Mutations in a minibinder against a YbhB/YbcL family protein

The target was a YbhB/YbcL family Raf kinase inhibitor-like protein from Actinomycetes.

Target sequence: MQLHSEAISDGSTIELTYCEPQCGGSNVSPDLTWSGAPEGTKSYAVTCFDPDAPTGSGWWHWIAFDIATAQTSLSAGQGPDAAMRQWRNDYGYVGYGGPCPPPGPAHRYVFTVHALDVEKLDVPDEATSAACRFTLLSHAIDSASFTATFGLDD

Starting binder, 88 residues: QSEREQVRRALEYLFRKVEKMDPEELKELIEEGVKQVKELAKSPELIKEAEEIEEEEKELREVKDEEEVYRRAREILKKLIELLRKIQ

Computed backbone of the complex, before any changes:
Amino acid sequence: MQLHSEAISDGSTIELTYCEPQCGGSNVSPDLTWSGAPEGTKSYAVTCFDPDAPTGSGWWHWIAFDIATAQTSLSAGQGPDAAMRQWRNDYGYVGYGGPCPPPGPAHRYVFTVHALDVEKLDVPDEATSAACRFTLLSHAIDSASFTATFGLDD
Amino acid sequence: QSEREQVRRALEYLFRKVEKMDPEELKELIEEGVKQVKELAKSPELIKEAEEIEEEEKELREVKDEEEVYRRAREILKKLIELLRKIQ
């Protein structure tokens, strides 16, 4: 599989448009386009993860799934009414929450697409983020990622 | 796919990715894996084995050294996968 964004290039610095409002951003989710899903793909999931967050568990910025196979892209600015199921991010709200690391070294933001072998994930609404991600992984048959960065000066 | 097969696939994914995962995320997913394997264990012997693995998982939560987290996580995942093969 392959994954790219017009808004965010692999290895680039993320612009404020896509960052969380606490850091002066507009909280716009980036555009994503993917291709090359294997035979047996029945849906897609998209995630954004900061492994460098000083929480002991990173920071999950976006967990979205139940994306139909007819869709091989997401436009920028996905809201709560998008045609996909979105999970609570680590800010505590549903959907995309952009970068807002503490002042200091830049953090990595890993965007991933997963090809899943089910049309819809069976995850109860009250499940933890870990249970949701565990269920996602049990159905993943391929994936692709790119990494971008964002940091605030001290 | 059966619940057992789904749990097996998630555990094998984690096993392949141990050293590439954030250590605290790995702890969370192993805890979830232990819970799901325990739900599947039905005989007294398998339940006891699952509980022994759970004690190792509880100790893992307290580990702060990253390399030690990866070492223990690999051992726990291996035991969970082996136990799951015994569950019919």
């Amino acid at each position: 599989m392959q994954l790219h964004s017009e808004a965010i290039s692999d290895g680039s610095t993320i612009e404020l448009t896509y960052c969380e409002p606490q850091c002066g951003g507009s909280n716009v989710s980036p555009d994503l386009t993917w291709s090359g899903a294997p035979e047996g793909t029945k849906s897609y999931a998209v995630t954004c993860f900061d492994p460098d967050a000083p929480t002991g568990s990173g920071w999950w910025h976006w967990i979205a799934f139940d994306i139909a196979t007819a869709q091989t892209s997401l436009s920028a600015g996905q809201g709560p009414d998008a045609a996909m199921r979105q999970w609570r991010n680590d800010y505590g709200y549903v959907g995309y929450g952009g970068p807002c690391p503490p002042p200091g070294p830049a953090h990595r933001y890993v965007f991933t697409v997963h090809a899943l072998d089910v049309e819809k994930l069976d995850v109860p609404d009250e499940a933890t983020s870990a249970a949701c991600r565990f269920t996602l992984l049990s159905h993943a048959i391929d994936s692709a990622s790119f990494t971008a960065t964002f940091g605030l000066d001290d | 796919q059966s619940e057992r097969e789904q749990v097996r696939r998630a555990l094998e994914y984690l096993f392949r990715k141990v050293e590439k995962m954030d250590p605290e995320e790995l702890k969370e997913l192993i805890e979830e894996g232990v819970k799901q394997v325990k739900e599947l264990a039905k005989s007294p012997e398998l339940i006891k084995e699952a509980e022994e693995i759970e004690e190792e998982e509880k100790e893992l939560r307290e580990v702060k050294d990253e390399e030690e987290v990866y070492r223990r996580a690999r051992e726990i995942l291996k035991k969970l996968i082996e136990l799951l093969r015994k569950i019919q």

All structures and effects described here were predicted by computation, and none was measured in an experiment.

Trial 1. E25D, in helix 2 of the binder, was predicted to stabilize the complex greatly. The glutamate had rested against W60 on a target strand. Aspartate kept that contact and added a salt bridge to the target's R133. Both side chains carry the same charge, so the gain probably came from geometry, with the chain one methylene shorter placing its carboxylate where the arginine could meet it. This variant became the parent sequence.

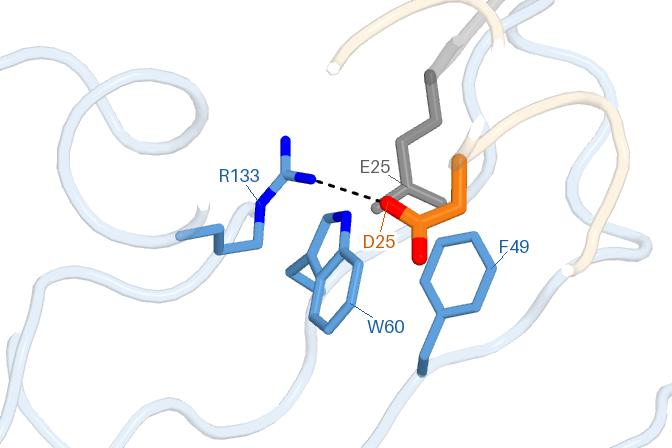
E25D beside target residues F49, W60 and R133, with the old side chain in gray, the new one in orange and the target's residues in blue. Only one of the repeated predictions is pictured each time, with dashes for its possible hydrogen bonds; the text follows the consensus of the predictions, so the two can differ.

Trial 2. With R9K, in helix 1, the binder was predicted to bind more weakly. R9 had formed a salt bridge with D117 in a target loop, and it both lay against the target's S138 and hydrogen bonded to its backbone. Lysine preserved the salt bridge and the packing but lost the hydrogen bond. Arginine's broad guanidinium group can serve several acceptors at once, which lysine's compact amino group apparently could not do here. R9 was retained.

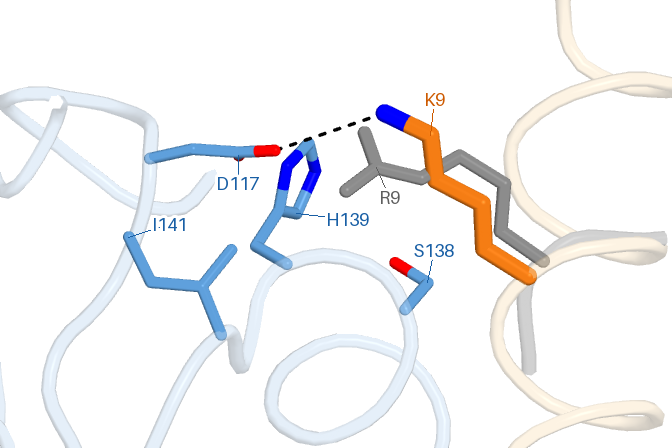
R9K with target residues D117, S138, H139 and I141.

Trial 3. E32L, in helix 2, ranked far lower than the parent sequence. The glutamate had packed against A131 and F134 on a target helix, whereas the leucine variant could not be placed on the target with confidence. Leucine would seem a reasonable partner for alanine and phenylalanine, and the old contacts did not explain the size of the loss. The mutation was dropped.

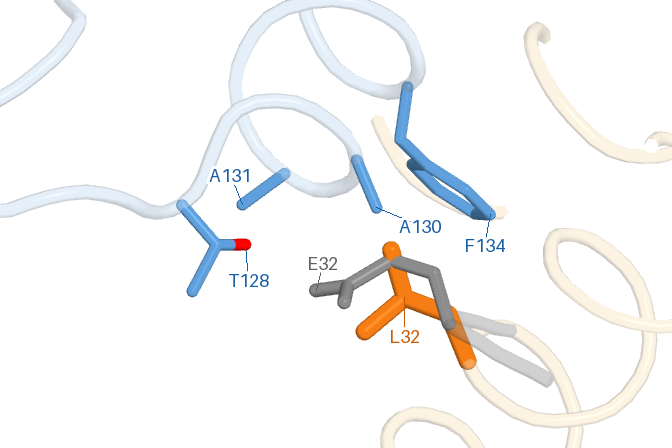
E32L with target residues T128, A130, A131 and F134.

Trial 4. L29E, one turn earlier in helix 2, was predicted to be strongly deleterious. L29 had sat against the target's R133 and F134, and with glutamate there was no reliable binding pose. Although an acid beside an arginine might look attractive, the leucine was probably supplying a nonpolar surface for the phenyl ring and the arginine's aliphatic stem. Covering a carboxylate in such a place would carry a desolvation cost. Leucine stayed.

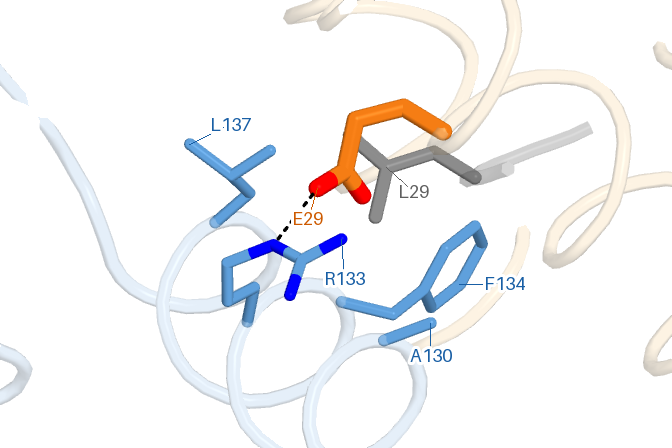
L29E with target residues A130, R133, F134 and L137.

Trial 5. R9I was predicted to destabilize the complex severely. In place of the arginine's well-defined links to the target's D117 and S138, the model offered only an uncertain placement of the binder. Isoleucine is short and uncharged and has no side-chain donor, so it could supply neither the salt bridge nor the hydrogen bond. That would explain why it fared worse than lysine, and it too was discarded.

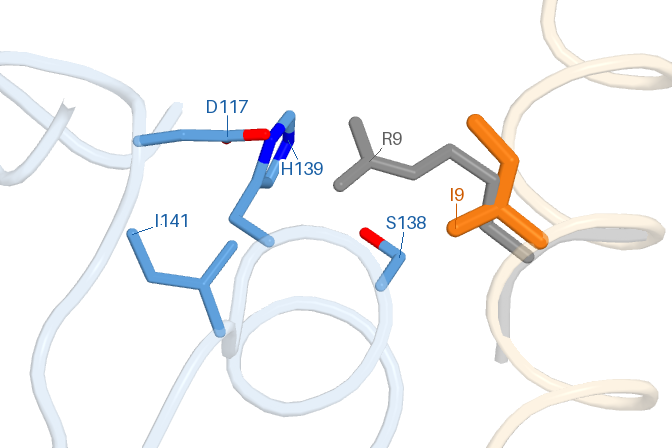
R9I, superposed on the parent's pose, with target residues D117, S138, H139 and I141.

Trial 6. The Q6L variant, altered near the start of helix 1, was predicted to bind better. In the parent sequence, Q6 had only grazed the target's S138 and H139. Leucine packed properly against S138, and two turns along the helix the binder's L14 gained a contact with the target's L137. A nonpolar side chain that favors helices may have seated helix 1 more snugly along the target. Q6L joined E25D in the parent sequence.

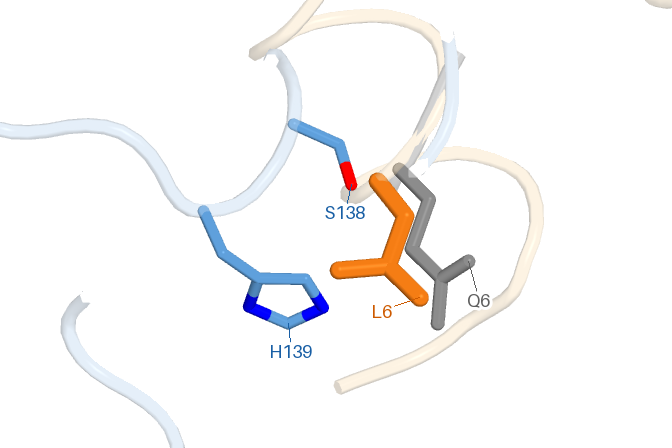
Q6L with target residues S138 and H139.

Trial 7. R9Q was predicted to bind far worse. The binder adopted a different pose, in which glutamine made no persistent contact with the target, so the arginine's interactions with D117 and S138 were gone. Glutamine can donate hydrogen bonds, but it is shorter and neutral. Taken with lysine and isoleucine, it suggested that a long, positive side chain mattered most here and that the backbone hydrogen bond added to it. The parent sequence kept R9.

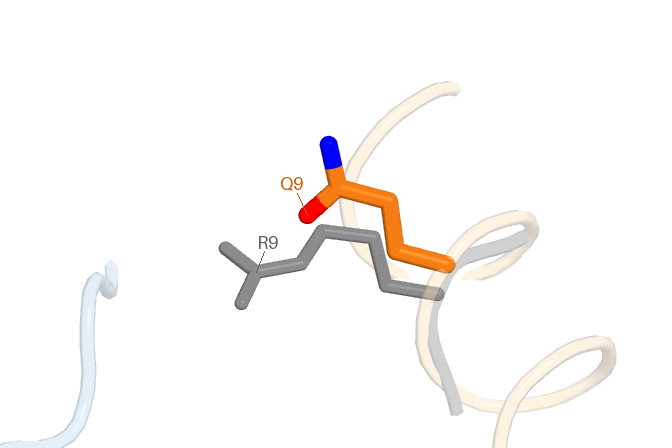
R9Q, with the parent binder superposed on the variant's pose and no target residue near enough to draw.

Trial 8. For Q36Y, farther along helix 2, the prediction was a strongly destabilized complex. Q36 had leaned on the target's F134. Tyrosine might have stacked on that ring, but the binder took up another pose and Y36 found no lasting partner. The large, rigid ring may not have fitted where the glutamine had been. The mutation was not carried forward.

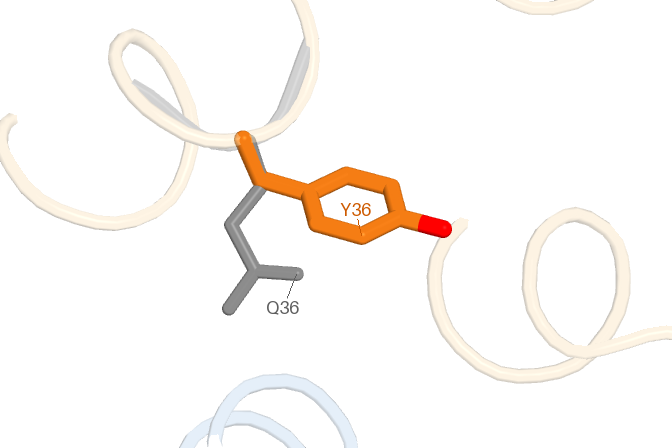
Q36Y, with the parent binder overlaid on the variant's pose and no target residue close enough to show.

Trial 9. Q36I, at the same position, was predicted to be neutral. Isoleucine touched the target's F134, as glutamine had, and also reached A130, although in an altered pose. The position therefore did not seem to require an amide, which fitted the idea that tyrosine's difficulty was its size or shape. The added contact brought no clear advantage, and Q36 remained.

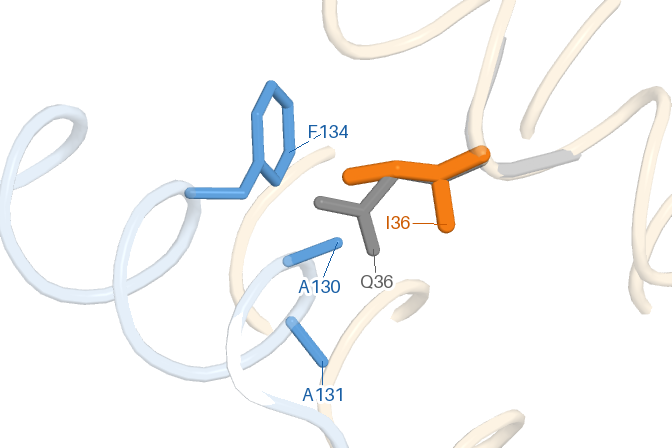
Q36I with target residues A130, A131 and F134, the parent binder superposed on the variant's pose.

Trial 10. D25I was predicted to make the binder bind much more weakly. In the parent sequence, D25 lay against the target's F49 and W60 while pairing with R133. With isoleucine, the model did not settle on a trustworthy arrangement. The aromatic neighbors might have welcomed a hydrophobic residue, but any such packing apparently could not replace the salt bridge. Aspartate was kept.

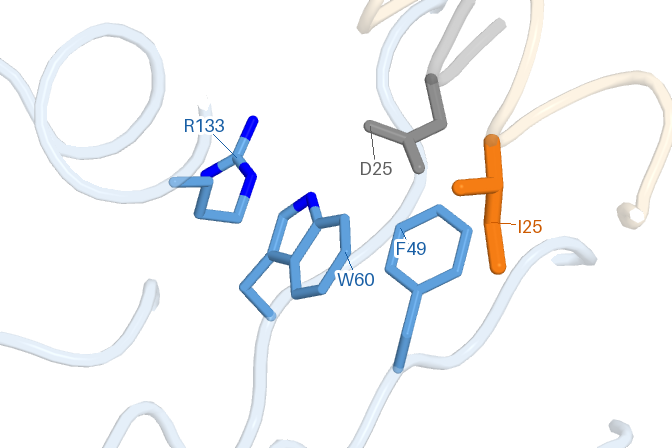
D25I with target residues F49, W60 and R133.

Trial 11. D25A ranked far below the parent sequence. Alanine removed the carboxylate that had paired with the target's R133 and left little to pack against F49 and W60, and again the pose was uncertain. Since a small helix-forming residue fared as poorly as a bulky branched one, crowding was unlikely to be the common cause. All the residues tried here pointed to a precisely placed negative charge, and D25 stayed.

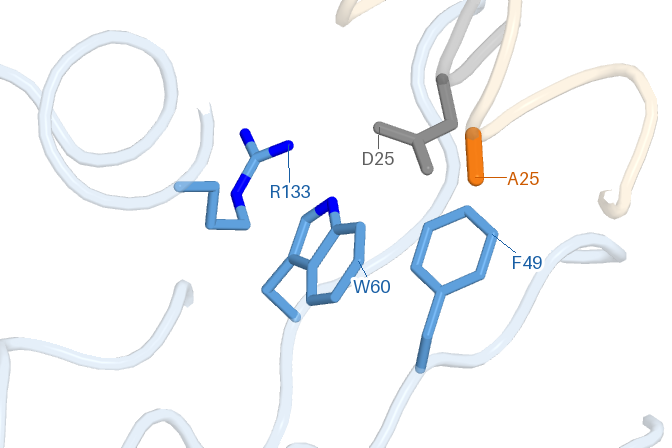
D25A with target residues F49, W60 and R133.

Trial 12. D22M, in the binder loop leading into helix 2, left the predicted binding essentially unchanged. Aspartate had packed against the target's F49 and P51, and methionine met the same residues. That such different side chains performed alike suggested a tolerant spot where the charge was dispensable and extra nonpolar surface earned little. The parent sequence was left as it was.

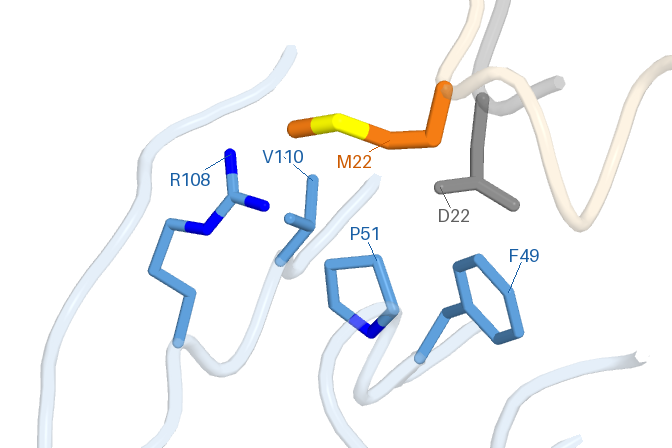
D22M with target residues F49, P51, R108 and V110.

Trial 13. With E24N, at the beginning of helix 2, the binder was predicted to bind more tightly. Both glutamate and asparagine rested against G56 and S57 in a target loop, so the contacts alone did not account for the gain. A shorter, neutral side chain may have been easier to accommodate against a loop that offered no countercharge at those residues. E24N was added to the parent sequence.

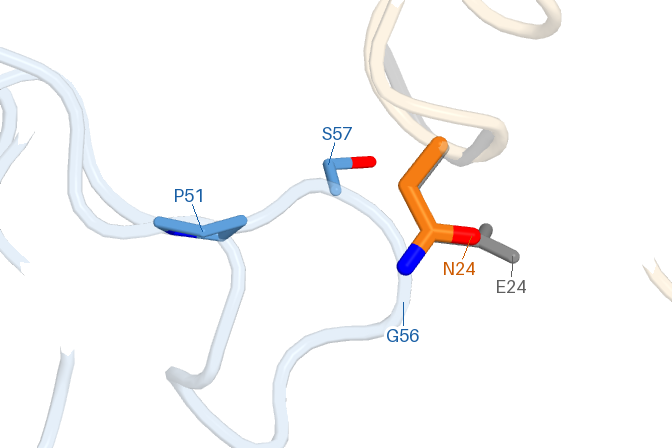
E24N with target residues P51, G56 and S57.

Trial 14. L11T, in helix 1, was predicted to be highly deleterious. Leucine had packed against the target's F134, but threonine only brushed the ring and the binder shifted to a different pose. Threonine is shorter, more polar and less comfortable in a helix, so it probably weakened the hydrophobic surround of F134. L11 was retained.

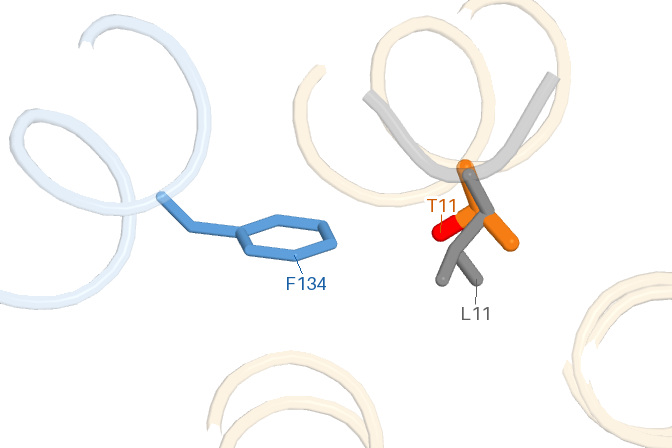
L11T with target residue F134, the parent binder superposed on the variant's pose.

Trial 15. E32V ranked about level with the parent sequence. Valine packed against the target's A130, A131 and F134, just as glutamate did in this parent, although the binder's V7 and Q36 lost their contacts with F134. The acid was evidently not essential, so the earlier result with leucine could not simply be blamed on the loss of charge. Side-chain shape may have mattered, but the parent sequence had also changed between the two trials. E32 was kept.

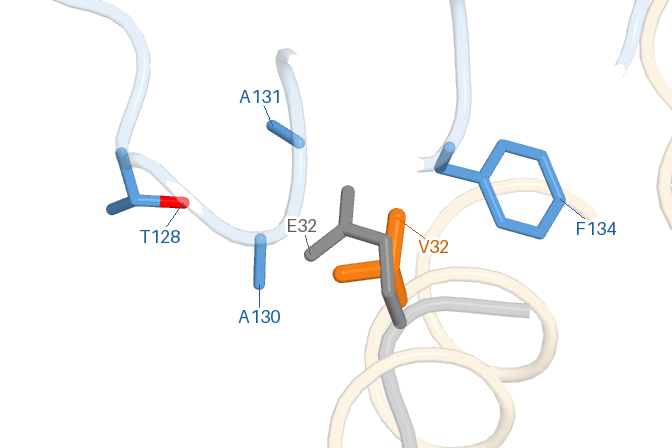
E32V with target residues T128, A130, A131 and F134.

Trial 16. Q36Y, now made in the parent sequence containing N24, was predicted to bind far worse. The glutamine's contact with the target's F134 disappeared, tyrosine held no stable contact of its own, and the binder's V7 also came away from F134. The same result in a second background supported the inference that this ring fitted poorly here. The mutation was rejected.

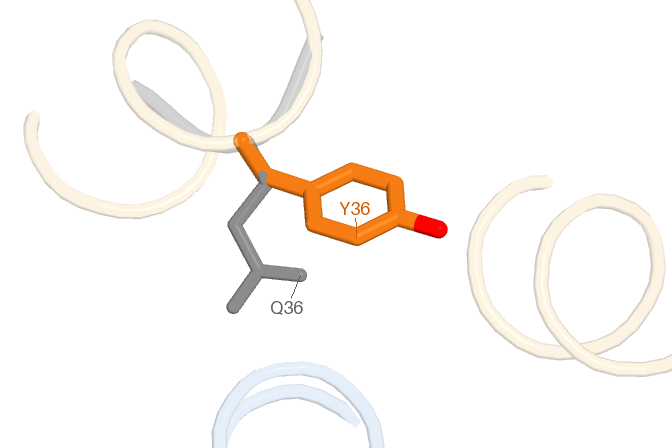
Q36Y, with the parent binder laid over the variant's pose and no target residue within drawing range.

The best design overall carried Q6L, E24N and E25D. It was predicted to bind far better than the starting binder, with a confidently modelled interface, and E25D had made the largest single step.

Final sequence: QSERELVRRALEYLFRKVEKMDPNDLKELIEEGVKQVKELAKSPELIKEAEEIEEEEKELREVKDEEEVYRRAREILKKLIELLRKIQ

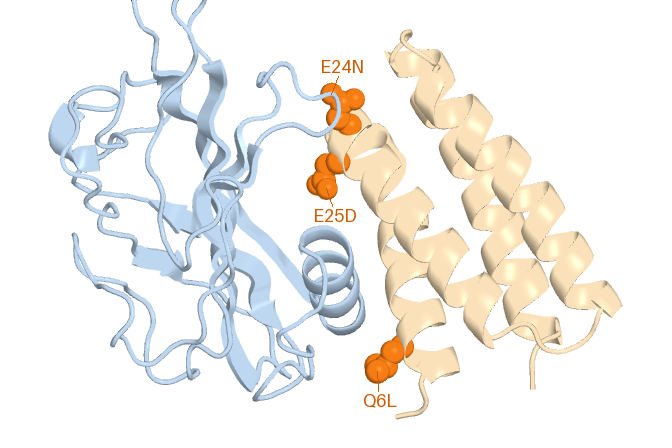
The whole final complex, with the target in pale blue, the binder in pale orange and the side chains that differ from the start as orange spheres.

The predictions favored a binder that wrapped the target's F134 and L137 in a largely nonpolar surface and secured it with well-placed charges. Binder residues V7, A10, L11, L29, E32 and Q36 surrounded F134, while Y13, L14 and L29 covered L137. Leucine was favored at positions 11 and 29, where the polar replacements tried were very costly. Position 9 called for arginine, which reached both the target's D117 and the backbone of S138. Position 25 called for aspartate, which lay against F49 and W60 and, along with the binder's E28, paired with R133.

At the margins, the predictions preferred leucine at position 6 against the target's S138, and a short, neutral asparagine at position 24 against G56 and S57. Methionine at 22, valine at 32 and isoleucine at 36 were tolerated without benefit. The changes to avoid were removing the charge at 9 or 25, making 11 or 29 polar, and placing leucine at 32 or tyrosine at 36.